# An antibody Fv against ribosomal protein bS16

This site on bS16, a protein of the small ribosomal subunit, asks one binding surface to deal with both kinds of charge. Its strands and loops present arginines along one stretch and aspartates and glutamates along another, with aromatic and aliphatic side chains in between. An antibody has to cover the greasy groups without stripping water from charges that it cannot pair.

Target sequence: MLKIRLARHGRKGRPFYRVVVQDSRNARDGRFVERVGHYDPLTDPATFEVDAERIKHWLSHGAQPTETVHRFLAKEGLIEPFQPKPRSKRAEAKKAAAAAAAAAASDE

Starting Fv: VH: EVQLVQSGAEVKKPGASVKVSCKASGYTFTSDLMHWVRQAPGQGLEWIGYISRRYNKATYARKFQGRVTMTADTSTSTVYMELSSLRSEDTAVYYCARGNWFSFGSTAYWGQGTLVTVSS VL: DVQVTQSPSSLSASVGDRVTITCRSSQSFYYSDSDYFFSWYLHKPGKAPQLLIYEASSRESGVPDRFSGSGSGTDFTLTISSLQPEDFATYYCQQVDRGRQTFGQGTKVEIK

Computed backbone of the complex, before any changes:
Amino acid sequence: MLKIRLARHGRKGRPFYRVVVQDSRNARDGRFVERVGHYDPLTDPATFEVDAERIKHWLSHGAQPTETVHRFLAKEGLIEPFQPKPRSKRAEAKKAAAAAAAAAASDE
Amino acid sequence: EVQLVQSGAEVKKPGASVKVSCKASGYTFTSDLMHWVRQAPGQGLEWIGYISRRYNKATYARKFQGRVTMTADTSTSTVYMELSSLRSEDTAVYYCARGNWFSFGSTAYWGQGTLVTVSS
Amino acid sequence: DVQVTQSPSSLSASVGDRVTITCRSSQSFYYSDSDYFFSWYLHKPGKAPQLLIYEASSRESGVPDRFSGSGSGTDFTLTISSLQPEDFATYYCQQVDRGRQTFGQGTKVEIK
């Protein structure tokens, strides 16, 4: 399954990311199909830059953005906002826990 | 295809202000920062700051803090750079410049430049 | 603040010469990934600057193969393998830190 994800770079306190298309079976860093953008969280405001045509291409071929990338792409108008119908209260709790973990991981 | 078109040359007296415009065409989403860079006669390139067009929020080089204001008008795809309290050493060609999707802050697209002359 | 020192300030060369320009950053805060934020530009009087190299070694579209960039950490090099008549210009390196650009002072390449 192809994913569109952020590949982390930089040092502690100076992160930056490439936006990549990657086969989930090869989840190790450094193996990807195509680099399609970048994200720099330390500019003010943070910058998110992608090749819109390549994103549309990969989406049309079934590539799945991670939740974080999905939010950025929706903000750029390249995909509908992530609004899945609720499946269960367990799924809601899992989403909330993942968001809390991501926020805690970004604190340095 | 990406084009940045700047306003025309200006002549100003010391103490005045100048406002330079930069209109973008050809690519309108995902890329957001517009940089301003100047070159005084006989000098190198000097970064002034950048503006986020989507958020109308600017970051300025320390040297220009307090004298420069950048604004964006998304309805016309135009950004503005205003420099106040002009001095003779502000005589320069002023460029707007924008990056592409695959580089971290390098600028591949440049306006034609606007000559600002500050003289008594 | 990041300082970038470019050398030489000028050089004289003939068509066909190999030219090397160097830049050194005052900071190595991106030690393993500093190349992602380092670029080279060409500038001729009356024209806008032209991006030649981004990410230390990647050529911009349309830039001839004779231009190459290398380096990491704090030391970066632009090489022109065989100078052509259109290459007489001023060259600038650039480092970016959190969106903030710092240019080297420039290297003027003149015809000998």

Nothing here is measured: the structures are predicted, and each effect on binding is a computed judgement of the modelled interface. Every mutant is built on and compared with the reference, the best design up to that point. Binder residues are marked VH or VL, unmarked residues belong to the target, and numbering is sequential along each chain.

## VL CDR3 and VH CDR2 at the Thr43–Pro45 loop

The predicted effect of VL G99N on affinity is detrimental. VL Gly99 only grazes Thr43, and with asparagine there the complex cannot be modelled reliably. There may be little room for a side chain, or the CDR may need a backbone shape that glycine adopts easily.

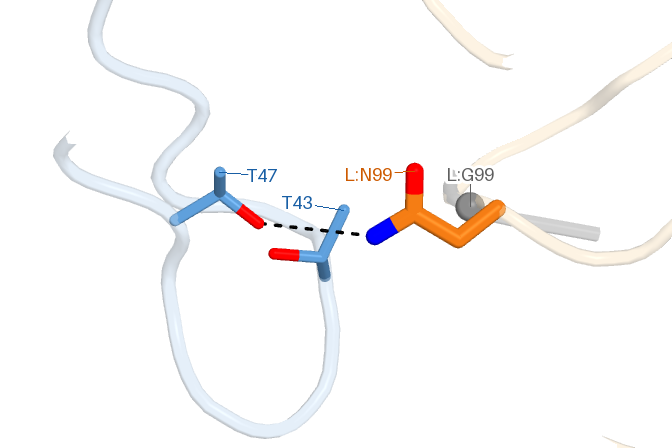
VL G99N beside Thr43 and Thr47, with the old residue in gray, the new one in orange and the target's residues in blue. Dashes in these pictures mark polar contacts in a single prediction; only those that persist from model to model count as bonds in the text.

VH K57Y is classed computationally as strongly affinity-reducing. VH Lys57 lies along Asp44 and Pro45 and forms a salt bridge with the aspartate. Tyrosine replaces that flexible cation with a bulky neutral ring. The lost charge is the obvious suspect, although the mutant gives no dependable structure to inspect.

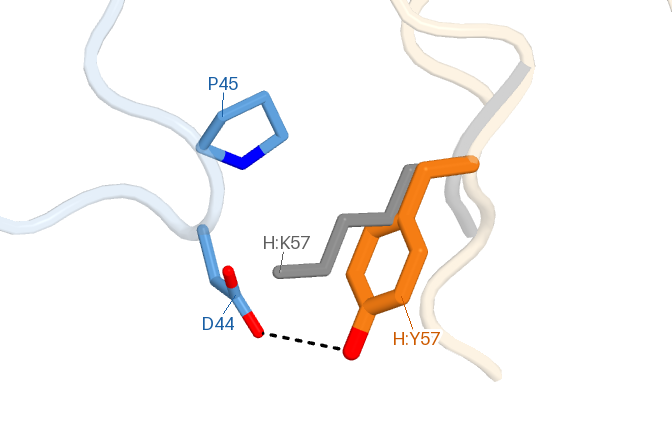
VH K57Y with target Asp44 and Pro45.

In this binder, VH K57T is expected to reduce binding. Threonine is small and polar, but has neither the charge to pair with Asp44 nor lysine's reach, and the mutant's placement is again uncertain. Since a large and a small neutral residue both lose ground, I infer that bulk alone is not the trouble and that the salt bridge matters.

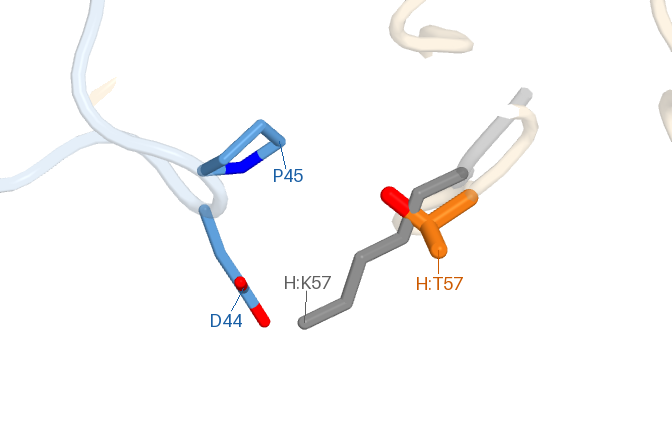
VH K57T with target Asp44 and Pro45.

## VL CDR1 at the arginine loop

VL Y31A likely favors complex formation, by prediction, and becomes the new reference. VL Tyr31 rests against Arg11, whereas alanine makes no lasting contact with the target. The rest of the interface adjusts: VH Phe104 picks up Asp40, while VH Ser31 loses a backbone hydrogen bond to Glu49, VL Tyr36 leaves His9 and VL Arg98 leaves Arg14.

These contacts do not readily explain a gain. Perhaps removing the ring lets the Fv settle more comfortably as a whole.

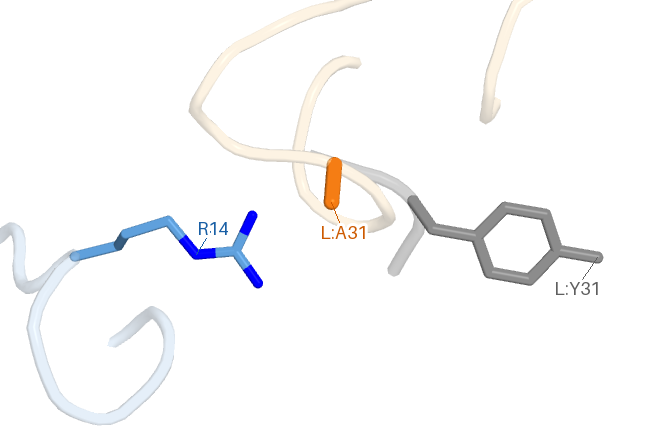
VL Y31A near target Arg14, with the old binder superposed on the new pose.

## VH CDR3 at Phe16 and VH CDR2 at Glu76

Where VH F104H is made, predicted affinity is about preserved, and the reference keeps phenylalanine. VH Phe104 sits against Phe16, His38 and Asp40. The smaller, more polar imidazole holds on to Phe16 and His38 and gives up Asp40, which suggests that this last contact is worth little.

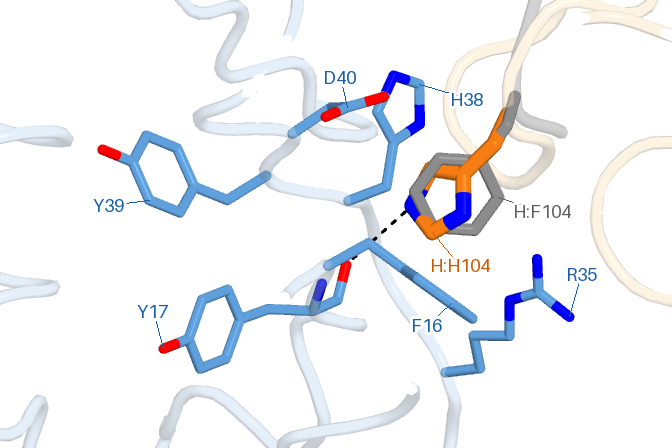
VH F104H among target Phe16, Tyr17, Arg35, His38, Tyr39 and Asp40.

No appreciable effect on affinity is expected from VH F104P, which is not adopted either. Proline also meets Phe16 and His38 without reaching Asp40, and VL Asp33 comes away from Phe16. In this reference, a compact aliphatic ring can apparently stand in for an aromatic one.

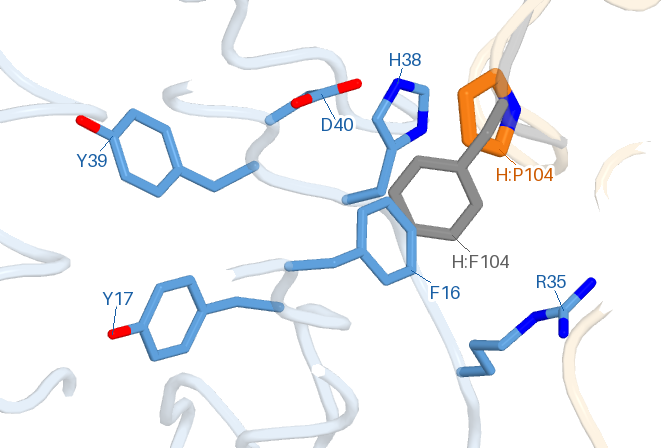
VH F104P among target Phe16, Tyr17, Arg35, His38, Tyr39 and Asp40.

The computed classification of VH R54K is affinity-reducing. VH Arg54 forms a salt bridge with Glu76, on a target helix, and so does the lysine, so the contacts leave the loss unexplained. The broad guanidinium group may offer a carboxylate better hydrogen-bond geometry than an amine does.

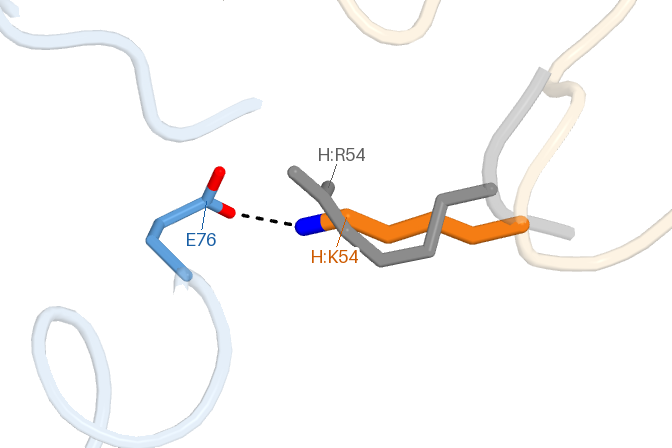
VH R54K opposite target Glu76.

In this binder, VH F104W reduces modelled binding. The indole touches Phe16, His38 and Asp40 just as phenylalanine does, but VH Trp101 loses its contact with Val50 and VL Asp33 its contact with Phe16. My reading is that the larger ring fits at its neighbors' expense.

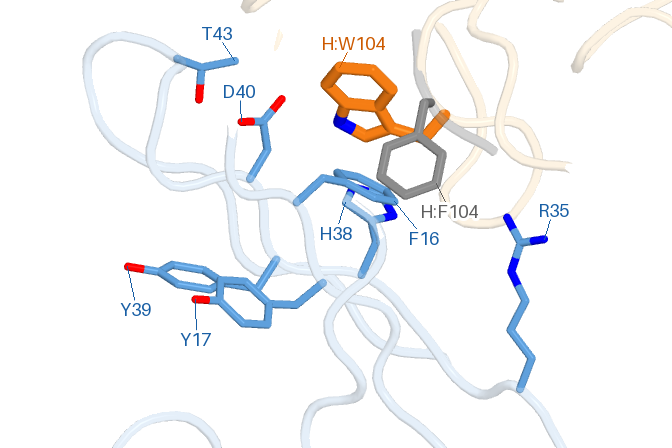
VH F104W with target Phe16, His38, Asp40 and surrounding residues.

VH F104Y is predicted to disfavor complex formation. Tyrosine keeps the same ring contacts and adds a hydrogen bond to Asp40, yet both VL Asp33 and VL Tyr36 part from Phe16. With histidine and proline tolerated and both larger aromatics penalized, the position seems to have a size limit that an extra hydrogen bond cannot offset.

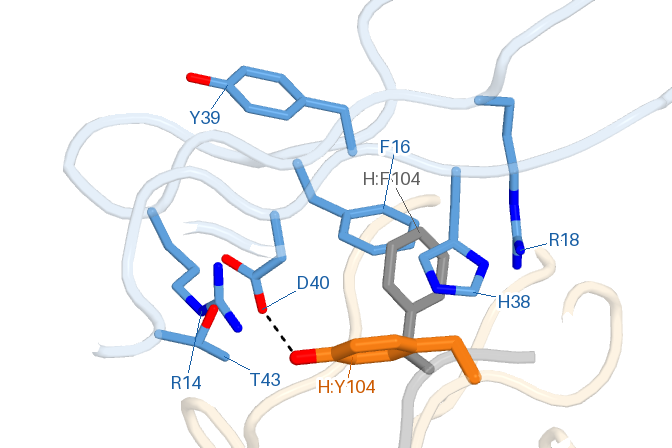
VH F104Y with target Phe16, Arg18, His38, Asp40 and surrounding residues.

## VL CDR2 at Arg35

Where VL E55M is made, computed affinity slips. VL Glu55 forms a salt bridge with Arg35, while the neutral methionine finds no stable partner. VH Phe104 also loses Asp40, and VL Asp33 and VL Tyr36 lose Phe16.

In exchange, VL Tyr30 meets Arg11, VL Ala31 meets Phe16 and VL Asp35 pairs with Arg18. The new ion pair does not rescue the mutant, which suggests that it matters where the acid sits on this basic surface.

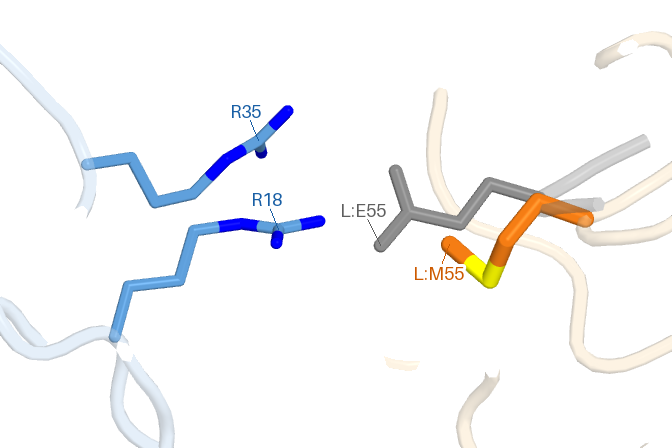
VL E55M with target Arg18 and Arg35.

## The small residues beside Pro45 and Thr43

The expected effect of VH S52E on affinity is severely detrimental. Serine and glutamate both lie against Pro45, and the mutant even adds contacts from VL Tyr30 to Arg11 and from VL Tyr36 to His9, so the contacts do not account for the drop. A plausible cost is burying a longer, negatively charged side chain against a loop that already carries Asp44.

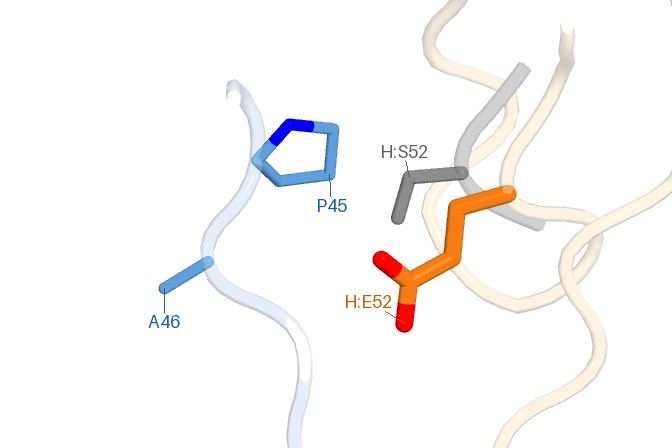
VH S52E beside target Pro45 and Ala46.

VL G99S falls in the strongly affinity-reducing class by prediction. Glycine's glancing contact with Thr43 gives way to a complex too uncertain to interpret. Even a residue as small as serine is penalized, as asparagine is, so the position probably needs glycine's backbone freedom or its lack of a side chain.

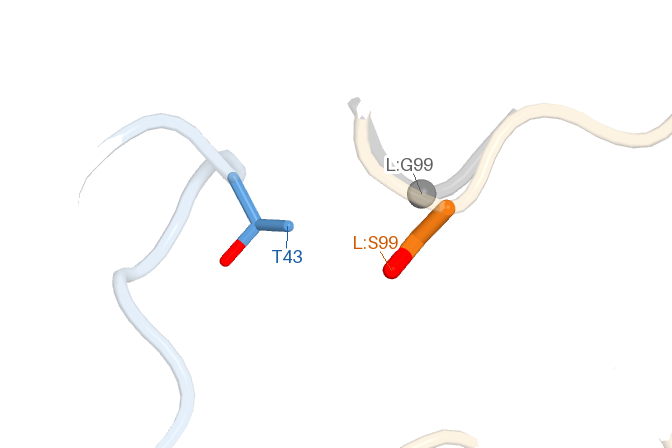
VL G99S beside target Thr43.

## VH CDR3 along the His38 strand

In this binder, VH W101P boosts predicted binding, and it joins VL Y31A in the reference. VH Trp101 spreads over Arg35, Val36, Gly37, Glu49, Val50 and Asp51, hydrogen-bonding to Asp51 and, through its backbone, to His38. Proline covers only Val50 and Asp51, but keeps the bond to His38 and adds main-chain pairing with that residue.

Elsewhere, VH Thr28 gains main-chain hydrogen bonds with Ala52 and Glu53 and leans on Glu53, while VH Phe104 lets go of Asp40. Proline may stiffen the loop in a useful shape, or losing the indole may let the backbones approach; this mutant cannot separate the two.

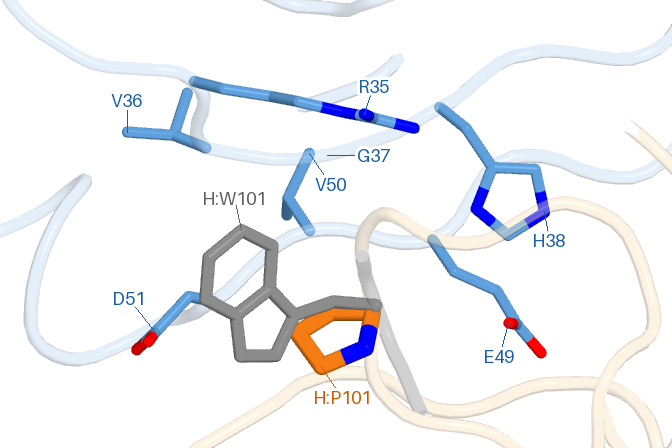
VH W101P with target Arg35 to His38 and Glu49 to Asp51.

On the new reference, VH F104P is expected to disfavor complex formation. The phenylalanine now lies against Phe16, Tyr17, Arg18 and His38, of which proline retains only Phe16 and His38. VH Pro101 also loses Asp51, and VL Asp33 loses Phe16.

The same mutation is neutral alongside VH Trp101, so its effect depends on the rest of the loop. The phenyl ring may now have more to contribute, or a second proline may constrain the loop too much.

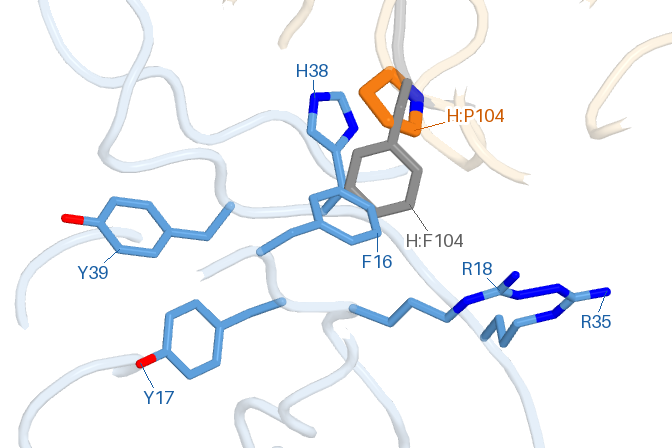
VH F104P among target Phe16, Tyr17, Arg18, Arg35, His38 and Tyr39.

## The CDR1 loops at Glu49 and Phe16

Where VH D32L is made, modelled affinity is essentially preserved, and the reference stays as it is. VH Asp32 rests against Glu49 and hydrogen-bonds to it through the backbone; leucine keeps the contact without the bond. VH Ser31 gains hydrogen bonds to the Val50 backbone, while VH Thr28 trades its main-chain bonds and its Glu53 contact for a nonpolar touch on Ala52. The gains and losses appear to cancel.

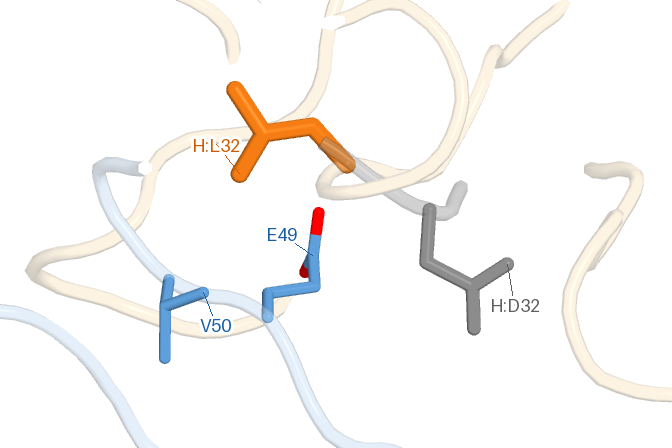
VH D32L near target Glu49 and Val50, with the old binder superposed on the new pose.

The computed effect of VL F37K on affinity is detrimental. VL Phe37 sits against Phe16, and lysine keeps that contact while adding a salt bridge to Asp40. VH Phe104 regains Asp40 and VL Asp97 pairs with Arg14, but VL Arg98 ends up close to that same positive charge. Hydrogen bonds from the VH Leu33 backbone to Glu49 and from VL Ser32 to Arg11 disappear. The new ion pairs probably fail to repay these costs and the loss of an aromatic partner for Phe16.

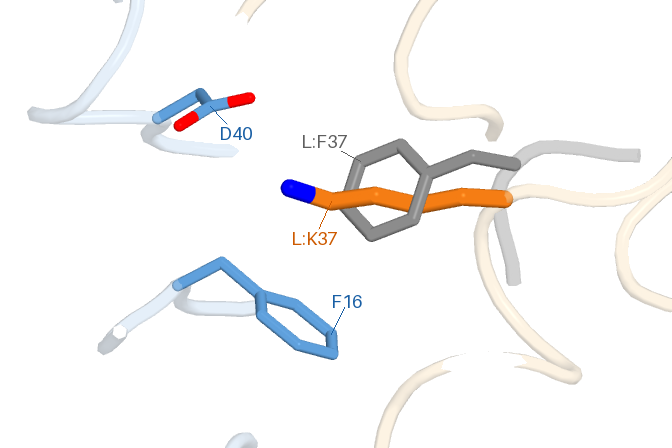
VL F37K with target Phe16 and Asp40.

## The whole interface

The best design is VL Y31A + VH W101P, which is predicted to bind far better than the starting Fv and has a confidently modelled interface.

Final Fv: VH: EVQLVQSGAEVKKPGASVKVSCKASGYTFTSDLMHWVRQAPGQGLEWIGYISRRYNKATYARKFQGRVTMTADTSTSTVYMELSSLRSEDTAVYYCARGNPFSFGSTAYWGQGTLVTVSS VL: DVQVTQSPSSLSASVGDRVTITCRSSQSFYASDSDYFFSWYLHKPGKAPQLLIYEASSRESGVPDRFSGSGSGTDFTLTISSLQPEDFATYYCQQVDRGRQTFGQGTKVEIK

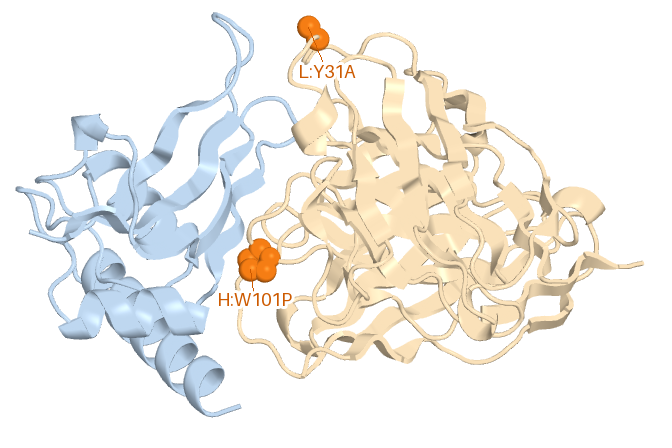
The final complex, with the target in pale blue, the binder in pale orange and the side chains changed by VL Y31A + VH W101P as orange spheres.

The predictions favor a binder that pairs its backbone with the target's, through VH Pro101 at His38 and through VH Thr28 and VH Thr30 along Val50 to Glu53. They prefer proline at VH 101 and alanine at VL 31 to the original large aromatics, even though the smaller residues touch less of the target.

They also favor specific charged partners: VH Lys57 for Asp44, arginine over lysine at VH 54 for Glu76, and VL Glu55 for Arg35 and, in the final model, Arg18. Around Phe16, they support phenylalanine at VL 37 and VH 104, while VH 32 accepts either aspartate or leucine.

The changes to avoid, on these predictions, are neutralizing VH 57 or VL 55, putting glutamate at VH 52 or lysine at VL 37, adding a side chain at VL 99, and enlarging VH 104 or making it a second proline beside VH Pro101. On this surface, an added hydrogen bond or salt bridge is not by itself a reason to expect tighter binding.